A binder for this site on the phage gp6-like head-tail connector protein of Enterobacterales faces mixed chemistry. Leucines and aromatic side chains lie among glutamates and an occasional arginine, so greasy surface and charged groups must be accommodated together. Every structure and effect described here comes from comparing computed predictions, not from measurement.

Target sequence: MIPSLEELRIQCRIDSDNTDEDALLELYVSAAREEAEQFLNRRLYDDPVPDDDPTGIVINSSIKLRVMQLVNFWYDNREQPEVVPDFFFNGIRNYRLQPGT

Starting minibinder, 92 residues: SPILSIIDPIKDEGKEVQFNINAPPSKAILEFIRIAEKYKRKAEELPGGREELIRIKQLKVSDNGLEIEKDVKSYQDALKVLLNFLKEVRAQ

This is the structural model for those sequences.
């Protein structure tokens, strides 16, 4: 899955061989990808968009960066309400599929 | 739209605490993490050994007919159960 656990550990400043929080990171990245999907009104794919979902989008470098930043934000703010900061939406807004198109 | 209810008896000062989160699966899991992390920090405890711990004993999670109920021994066990549930929800 993109971003990988190794990339997420780097983003959160976790030692690369410390897997103690991998379950937490996987839960966060799954939630962050869903937030992106809901905002974009598109499914995210690691690989090419399948023919039967033409509105999908491959997770590009910009979306990947914002997902990693959101995971790190939640990792650093675990005790607070799970709010999605504006930087996330502002950073991926250009990839949004508008209704009626 | 699927509705996920997480019912987890969390002990605080010897009382069982239950909560029901009515939200999409990942949002419900994030809320569970927020609550559990808050109570873990209370065990940073201080004065005179007064300690308030959350003990997570059981998870009940359901979404669109997929349901699990699992006894858990720790917060980390609970996270692994929730991760596996989320993977099952997303498979298909």

The binder presents two helices. In the first, I29, L30 and I33 meet a patch formed by the target's L24, L27, Y28, A31 and W74, while R34, E37 and R41 face the target loop from R78 to P81. The second helix, from L79 to R90, runs along the target's L24 to E34. Replacements are always in the binder, and each mutant is made from the best design so far and compared with it.

We begin with I33→T + E67→T + R90→E. I33 rests on the target's L24, L27 and Y28, E67 has no stable partner, and R90 hydrogen-bonds to target S30 and pairs with target E34. The result is a large predicted loss, with no reliable binding pose. Threonine probably covers the greasy patch poorly, and the new glutamate would face another acid.

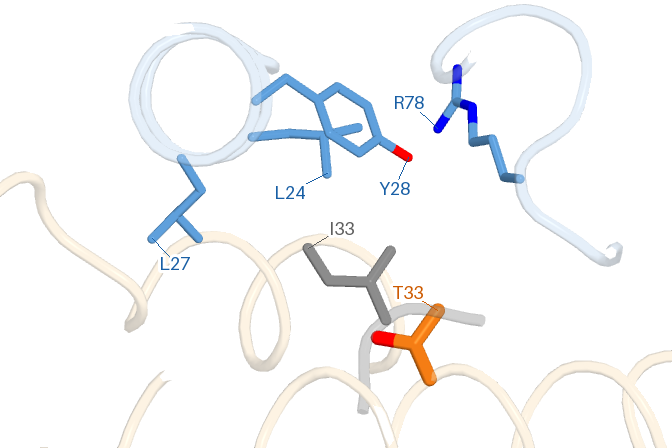
I33→T overlaid on the earlier pose near target L24, L27, Y28 and R78, with the old side chain gray, the new one orange and target residues blue. Throughout, dashed lines are the polar contacts of just the one model drawn; only those that persist from model to model count as bonds in the text.

I33→L + L79→Y + R90→D revisits positions 33 and 90 and adds L79, which lies against the target's L24 and L27. Computed binding drops sharply, and the placement is again uncertain. The reversed charge or the bulky tyrosine could be responsible, so the mild swap to leucine cannot be judged separately.

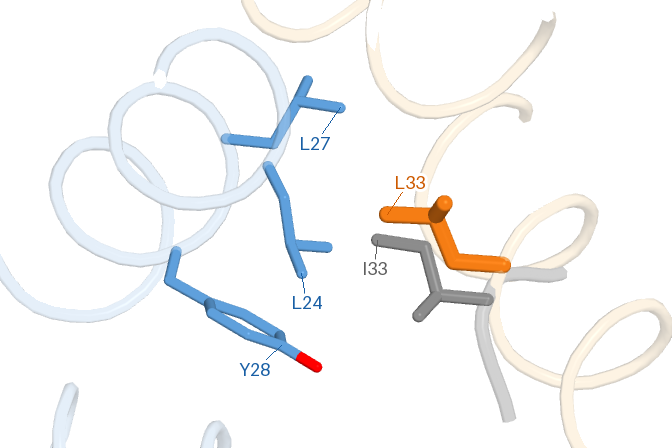
I33→L overlaid on the earlier pose, with target L24, L27 and Y28.

In R34→M + E37→L + L86→F, the old R34 lies along target E79, Q80 and P81, E37 forms a salt bridge with target R78, and L86 grazes target L27, S30 and E34. The modelled interaction gets much weaker, leaving no trustworthy pose. Hydrophobic side chains may be a poor match for that polar target loop.

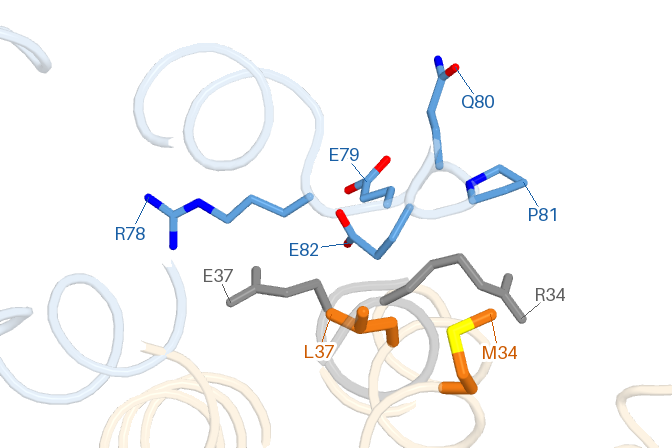
R34→M and E37→L overlaid on the earlier pose, beside target R78 to E82.

Next comes D8→V + S26→A + E67→T. D8 and E67 sit in strands with no steady target contact, while S26 touches target A31 and hydrogen-bonds to target E34. Predicted affinity increases greatly, and all three replacements are carried forward. A26 fits against the target's A31 and E35. Binder P25 now reaches target E34, I29 reaches target A31, and Q76 bonds to the backbone of target D20, although K27 loses its salt bridge. A small, helix-favoring alanine may let the helix settle better, but its share of the gain is not isolated.

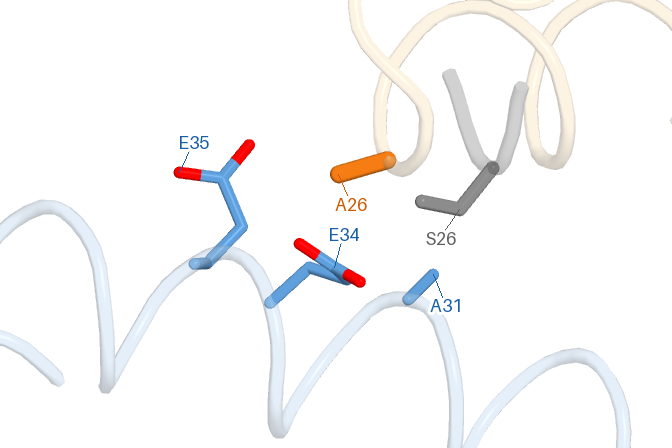
S26→A with target A31, E34 and E35.

E37→W + L83→K + K87→N alters the salt bridges from E37 to target R78 and from K87 to target E26, along with L83, which covers target E26 and L27. Predicted binding is essentially unchanged, and the mutant is not kept. W37 lies on target R78 and hydrogen-bonds to target E79. K83 takes over the bridge to target E26 while still touching target L27, so new contacts plausibly offset the lost ones.

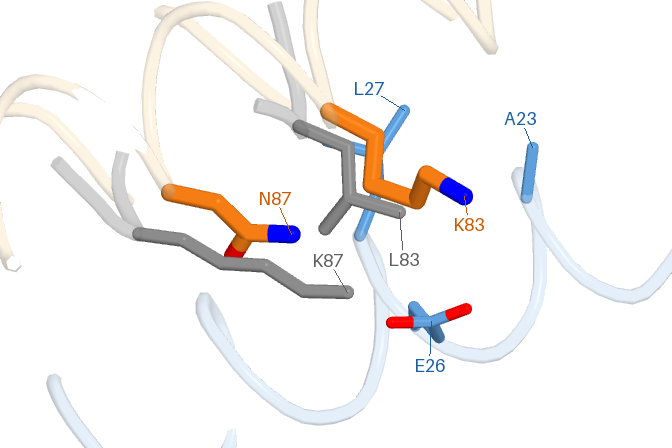
L83→K and K87→N with target A23, E26 and L27.

L79→K + K80→N + L83→R concerns the second helix, where L79 covers target A23, L24 and L27, K80 brushes target A23, and L83 meets target E26 and L27. Computed binding goes down steeply. R83 pairs with target E26 but leaves target L27, and K79 remains against both target leucines. Since position 83 has accepted a positive charge before, the likelier problem is lysine at 79, a charge on a greasy surface.

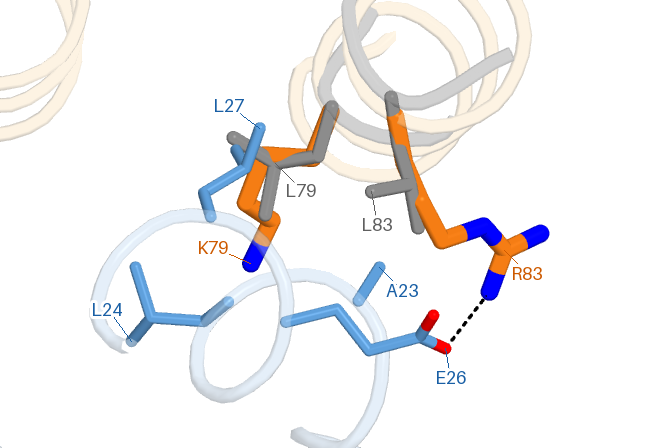
L83→R and L79→K with target A23, L24, E26 and L27.

With I33→R + R34→N + L79→K, the positions involved are two that share the target's L24 and L27, plus R34 on target E79 and P81. Predicted affinity decreases greatly, and no dependable pose emerges. Burying two positive charges against leucines would be expected to cost a lot.

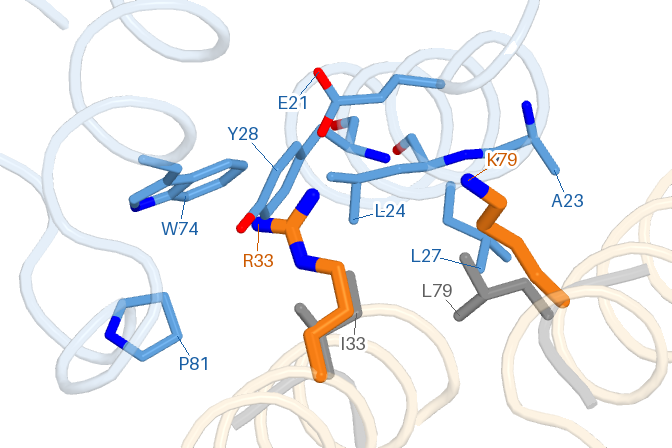
I33→R and L79→K overlaid on the earlier pose, with target residues including L24, L27, Y28 and W74.

Now consider P25→N + L30→F + R90→E. P25 touches target E34, and L30 nestles among target Y28, A31, W74 and P81. R90 has shifted to lie near target R33 and R43, bonding to the backbone of target L44. Predicted binding is greatly reduced, with the pose unresolved. A glutamate might seem suited to those arginines, but any benefit could be masked if phenylalanine crowds the hollow that leucine fills.

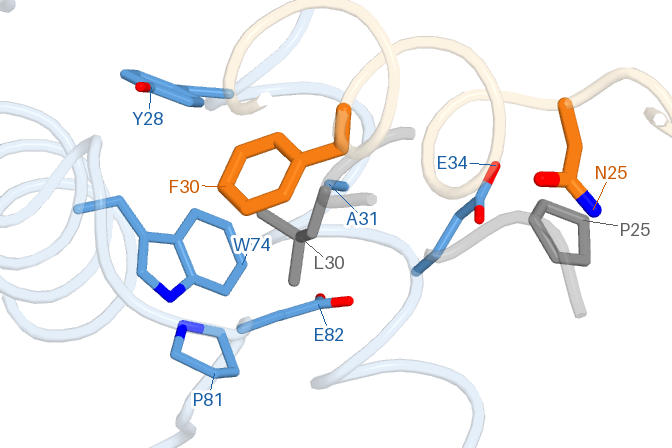
L30→F and P25→N with target Y28, A31, E34, W74, P81 and E82.

R34→W + L79→V + L83→K changes R34 on the target's E79 and P81, and both second-helix leucines on target L27. A large predicted loss follows, without a convincing pose. Lysine at 83 was tolerated in other company, which points toward the bulky tryptophan or the shorter valine.

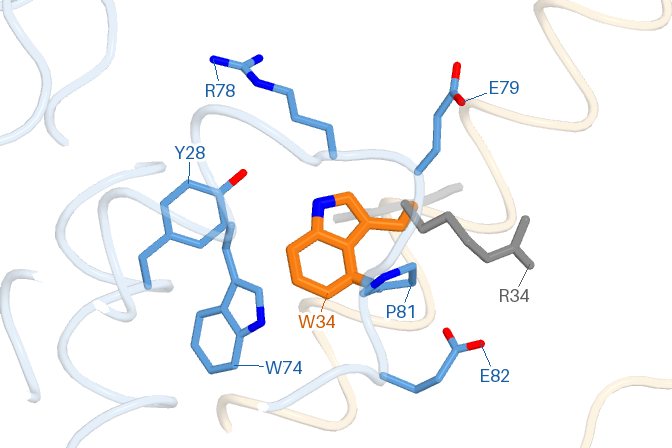
R34→W with target Y28, W74, R78, E79, P81 and E82.

L30→Y + R34→K + Y75→F takes in L30 in its hollow, R34 on the target loop, and Y75, which only skims target L24. The modelled interaction becomes far weaker. Y30 keeps target W74 and P81 and bonds to the backbone of target Q80, but it loses target Y28 and A31. K34 pairs with target E82, and F75 has no steady contact. The new polar contacts apparently do not compensate for the lost packing.

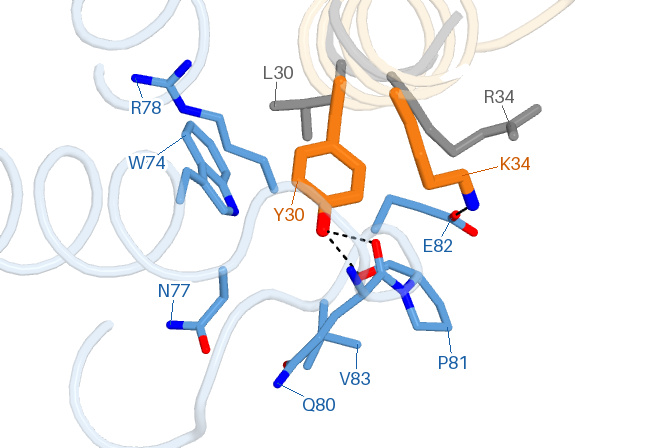
L30→Y and R34→K with target residues including W74, Q80, P81 and E82.

In L30→E + Q76→E + L79→F, two leucines on the hydrophobic patch are replaced along with Q76, the partner of target D20's backbone. Computed binding falls a long way. The binder adopts a different pose, with E30 out of contact, E76 close to the like-charged target E26, and F79 on target L27, Y28 and A31. Such a move suggests that the original seat cannot accommodate this combination.

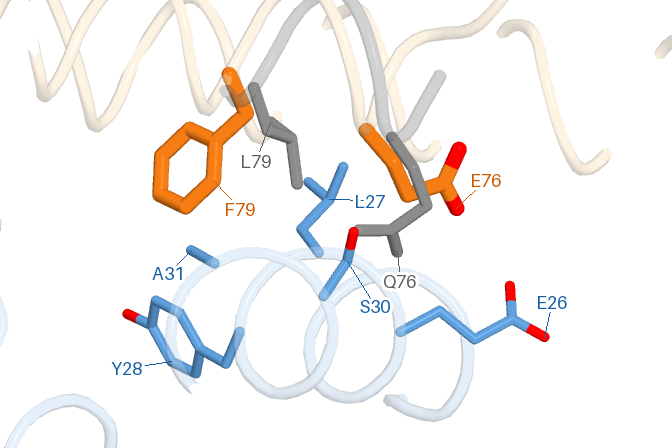
L79→F and Q76→E with target E26, L27, Y28, S30 and A31, the old binder overlaid on the new pose.

R34→D + R41→H + L79→M involves the two arginines that contact target E79, R41 through a salt bridge, and L79 on target A23, L24 and L27. Predicted affinity is much lower, and the binder has no well-defined position. An aspartate facing an acidic loop is a plausible cause, which leaves the effect of methionine unclear.

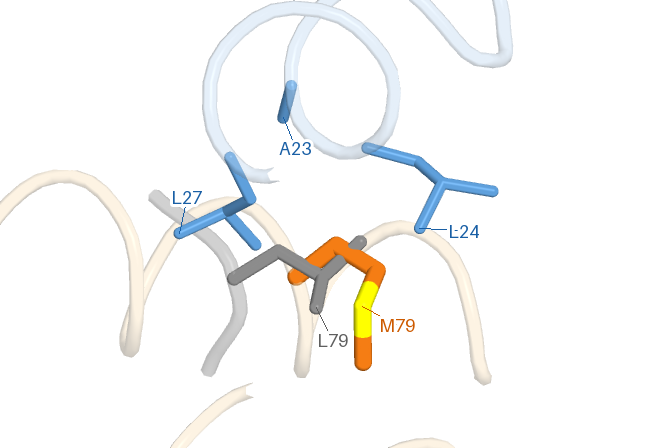
L79→M with target A23, L24 and L27.

L30→F + R41→K + L79→S returns to the hollow by target Y28, the bridge to target E79 and the contact with the target's leucines. Predicted binding is strongly reduced. K41 preserves the bridge, but S79 retains only target L27. Like tyrosine, F30 loses target Y28 and A31 and lies toward target W74, P81 and E82. This suggests that a ring fits poorly at 30, while serine is probably too small at 79.

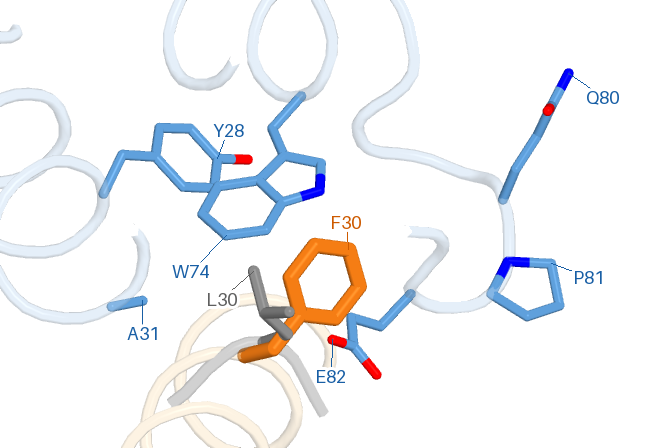
L30→F with target Y28, A31, W74, Q80, P81 and E82.

Of the residues replaced in P9→I + P25→V + D63→L, only P25 has a steady contact, with target E34. The modelled interaction gets stronger, and this becomes the best design so far. V25 keeps that contact, while I9 and L63 stay clear of the target. The binder's N-terminal S1 now hydrogen-bonds to target E34 and Q38. Removing prolines may let the backbone adjust, an indirect effect that cannot be assigned to one replacement.

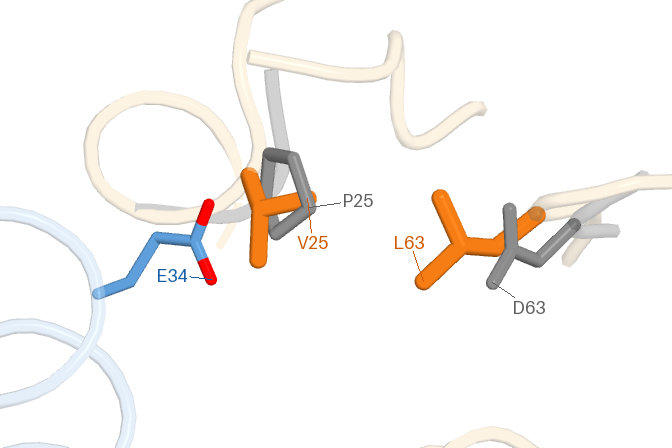
P25→V and D63→L, with target E34.

K27→R + L30→E + R34→M starts from K27 grazing target E82, L30 among target Y28, A31, W74 and E82, and R34 on target P81. This brings a large predicted loss. R27 has no steady partner, M34 touches target E79, and the S1 contacts vanish. E30 hydrogen-bonds to target W74 but gives up the rest of the hollow, probably a poor exchange for buried leucine.

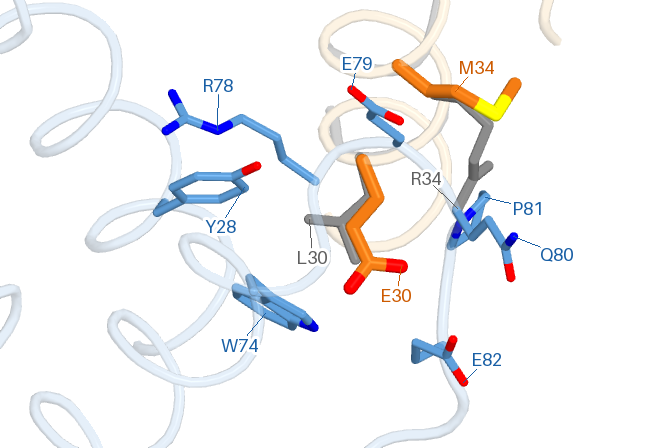
L30→E and R34→M with target Y28, W74 and R78 to E82.

In E31→H + R41→M + K87→M, the old E31 makes a backbone hydrogen bond to target E82 despite their like charges, and R41 and K87 pair with target E79 and E26. Computed binding stays about level, and the mutant is set aside. H31 only brushes target E82, and neither methionine holds a contact. These peripheral bridges may be worth little in water, or relief of the repulsion may offset their loss.

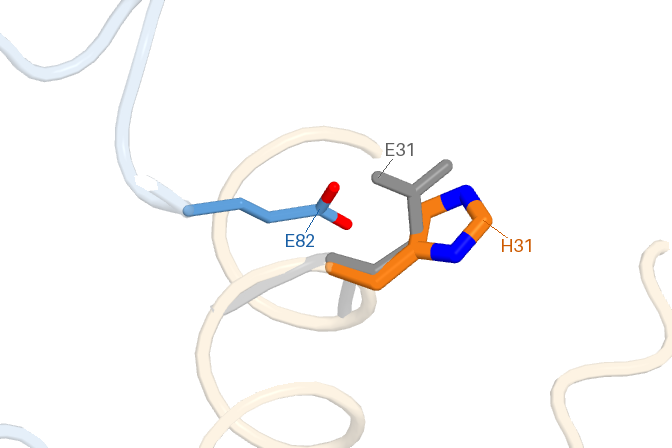
E31→H with target E82.

V8→F + E88→K + A91→S changes three residues with no steady target contact. Predicted affinity hardly moves, so the best design so far stands. The new side chains also stay off the target, consistent with the flat result, although a few contacts shift elsewhere.

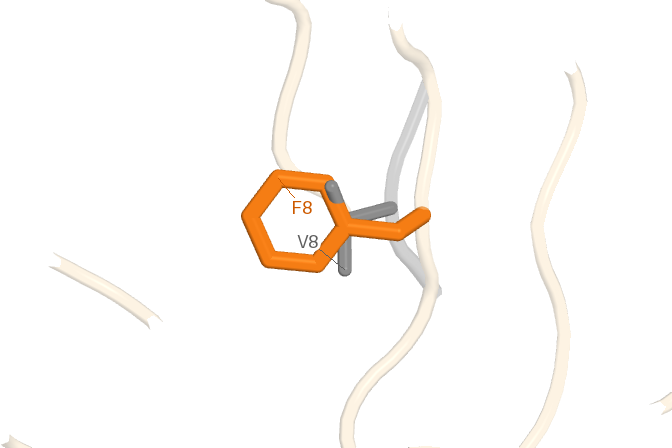
V8→F, with no target residue close enough to be drawn.

In A26→N + E31→Y + L83→W, A26 sits against target A31, E34 and E35, E31 adjoins target E82, and L83 covers target E26 and L27. Computed binding goes down heavily. N26 hydrogen-bonds to target E35 and Q38, Y31 lies on target E82, and W83 extends to target S30, but V25 loses target E34 and S1's contacts are rearranged. The larger side chains may disturb a close fit despite their added contacts.

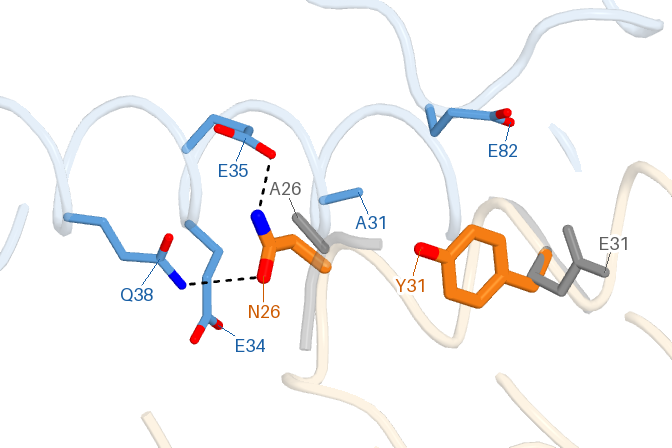
A26→N and E31→Y with target A31, E34, E35, Q38 and E82.

The best design overall carries D8→V + P9→I + P25→V + S26→A + D63→L + E67→T. It has a confidently modelled interface and a large predicted gain over the start.

Final sequence: SPILSIIVIIKDEGKEVQFNINAPVAKAILEFIRIAEKYKRKAEELPGGREELIRIKQLKVSLNGLTIEKDVKSYQDALKVLLNFLKEVRAQ

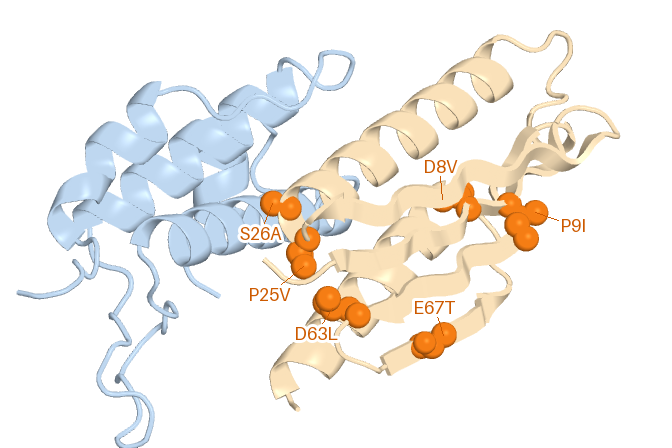
The final complex, with the target pale blue, the binder pale orange and side chains that differ from the start as orange spheres.

The predictions favor a binder that covers the target's hydrophobic patch with medium-sized aliphatic side chains: L30 between target Y28, A31 and W74, and I29, I33 and L79 over the stretch from target L24 to A31. They also favor small alanine at 26 and valine at 25 beside target E34, with the N-terminus near target Q38. Arginine is best kept at 34. Every mutant altering position 30, 33, 34 or 79 shows a large predicted loss, though always alongside other replacements.

The rim is more forgiving: the salt bridges from binder positions 37, 41 and 87 can be exchanged or dropped in some combinations at little predicted cost. The predictions argue against rings or acids at 30, charged or small polar side chains at 33 and 79, probably an acid at 90, and trading snug hydrophobic packing for extra hydrogen bonds.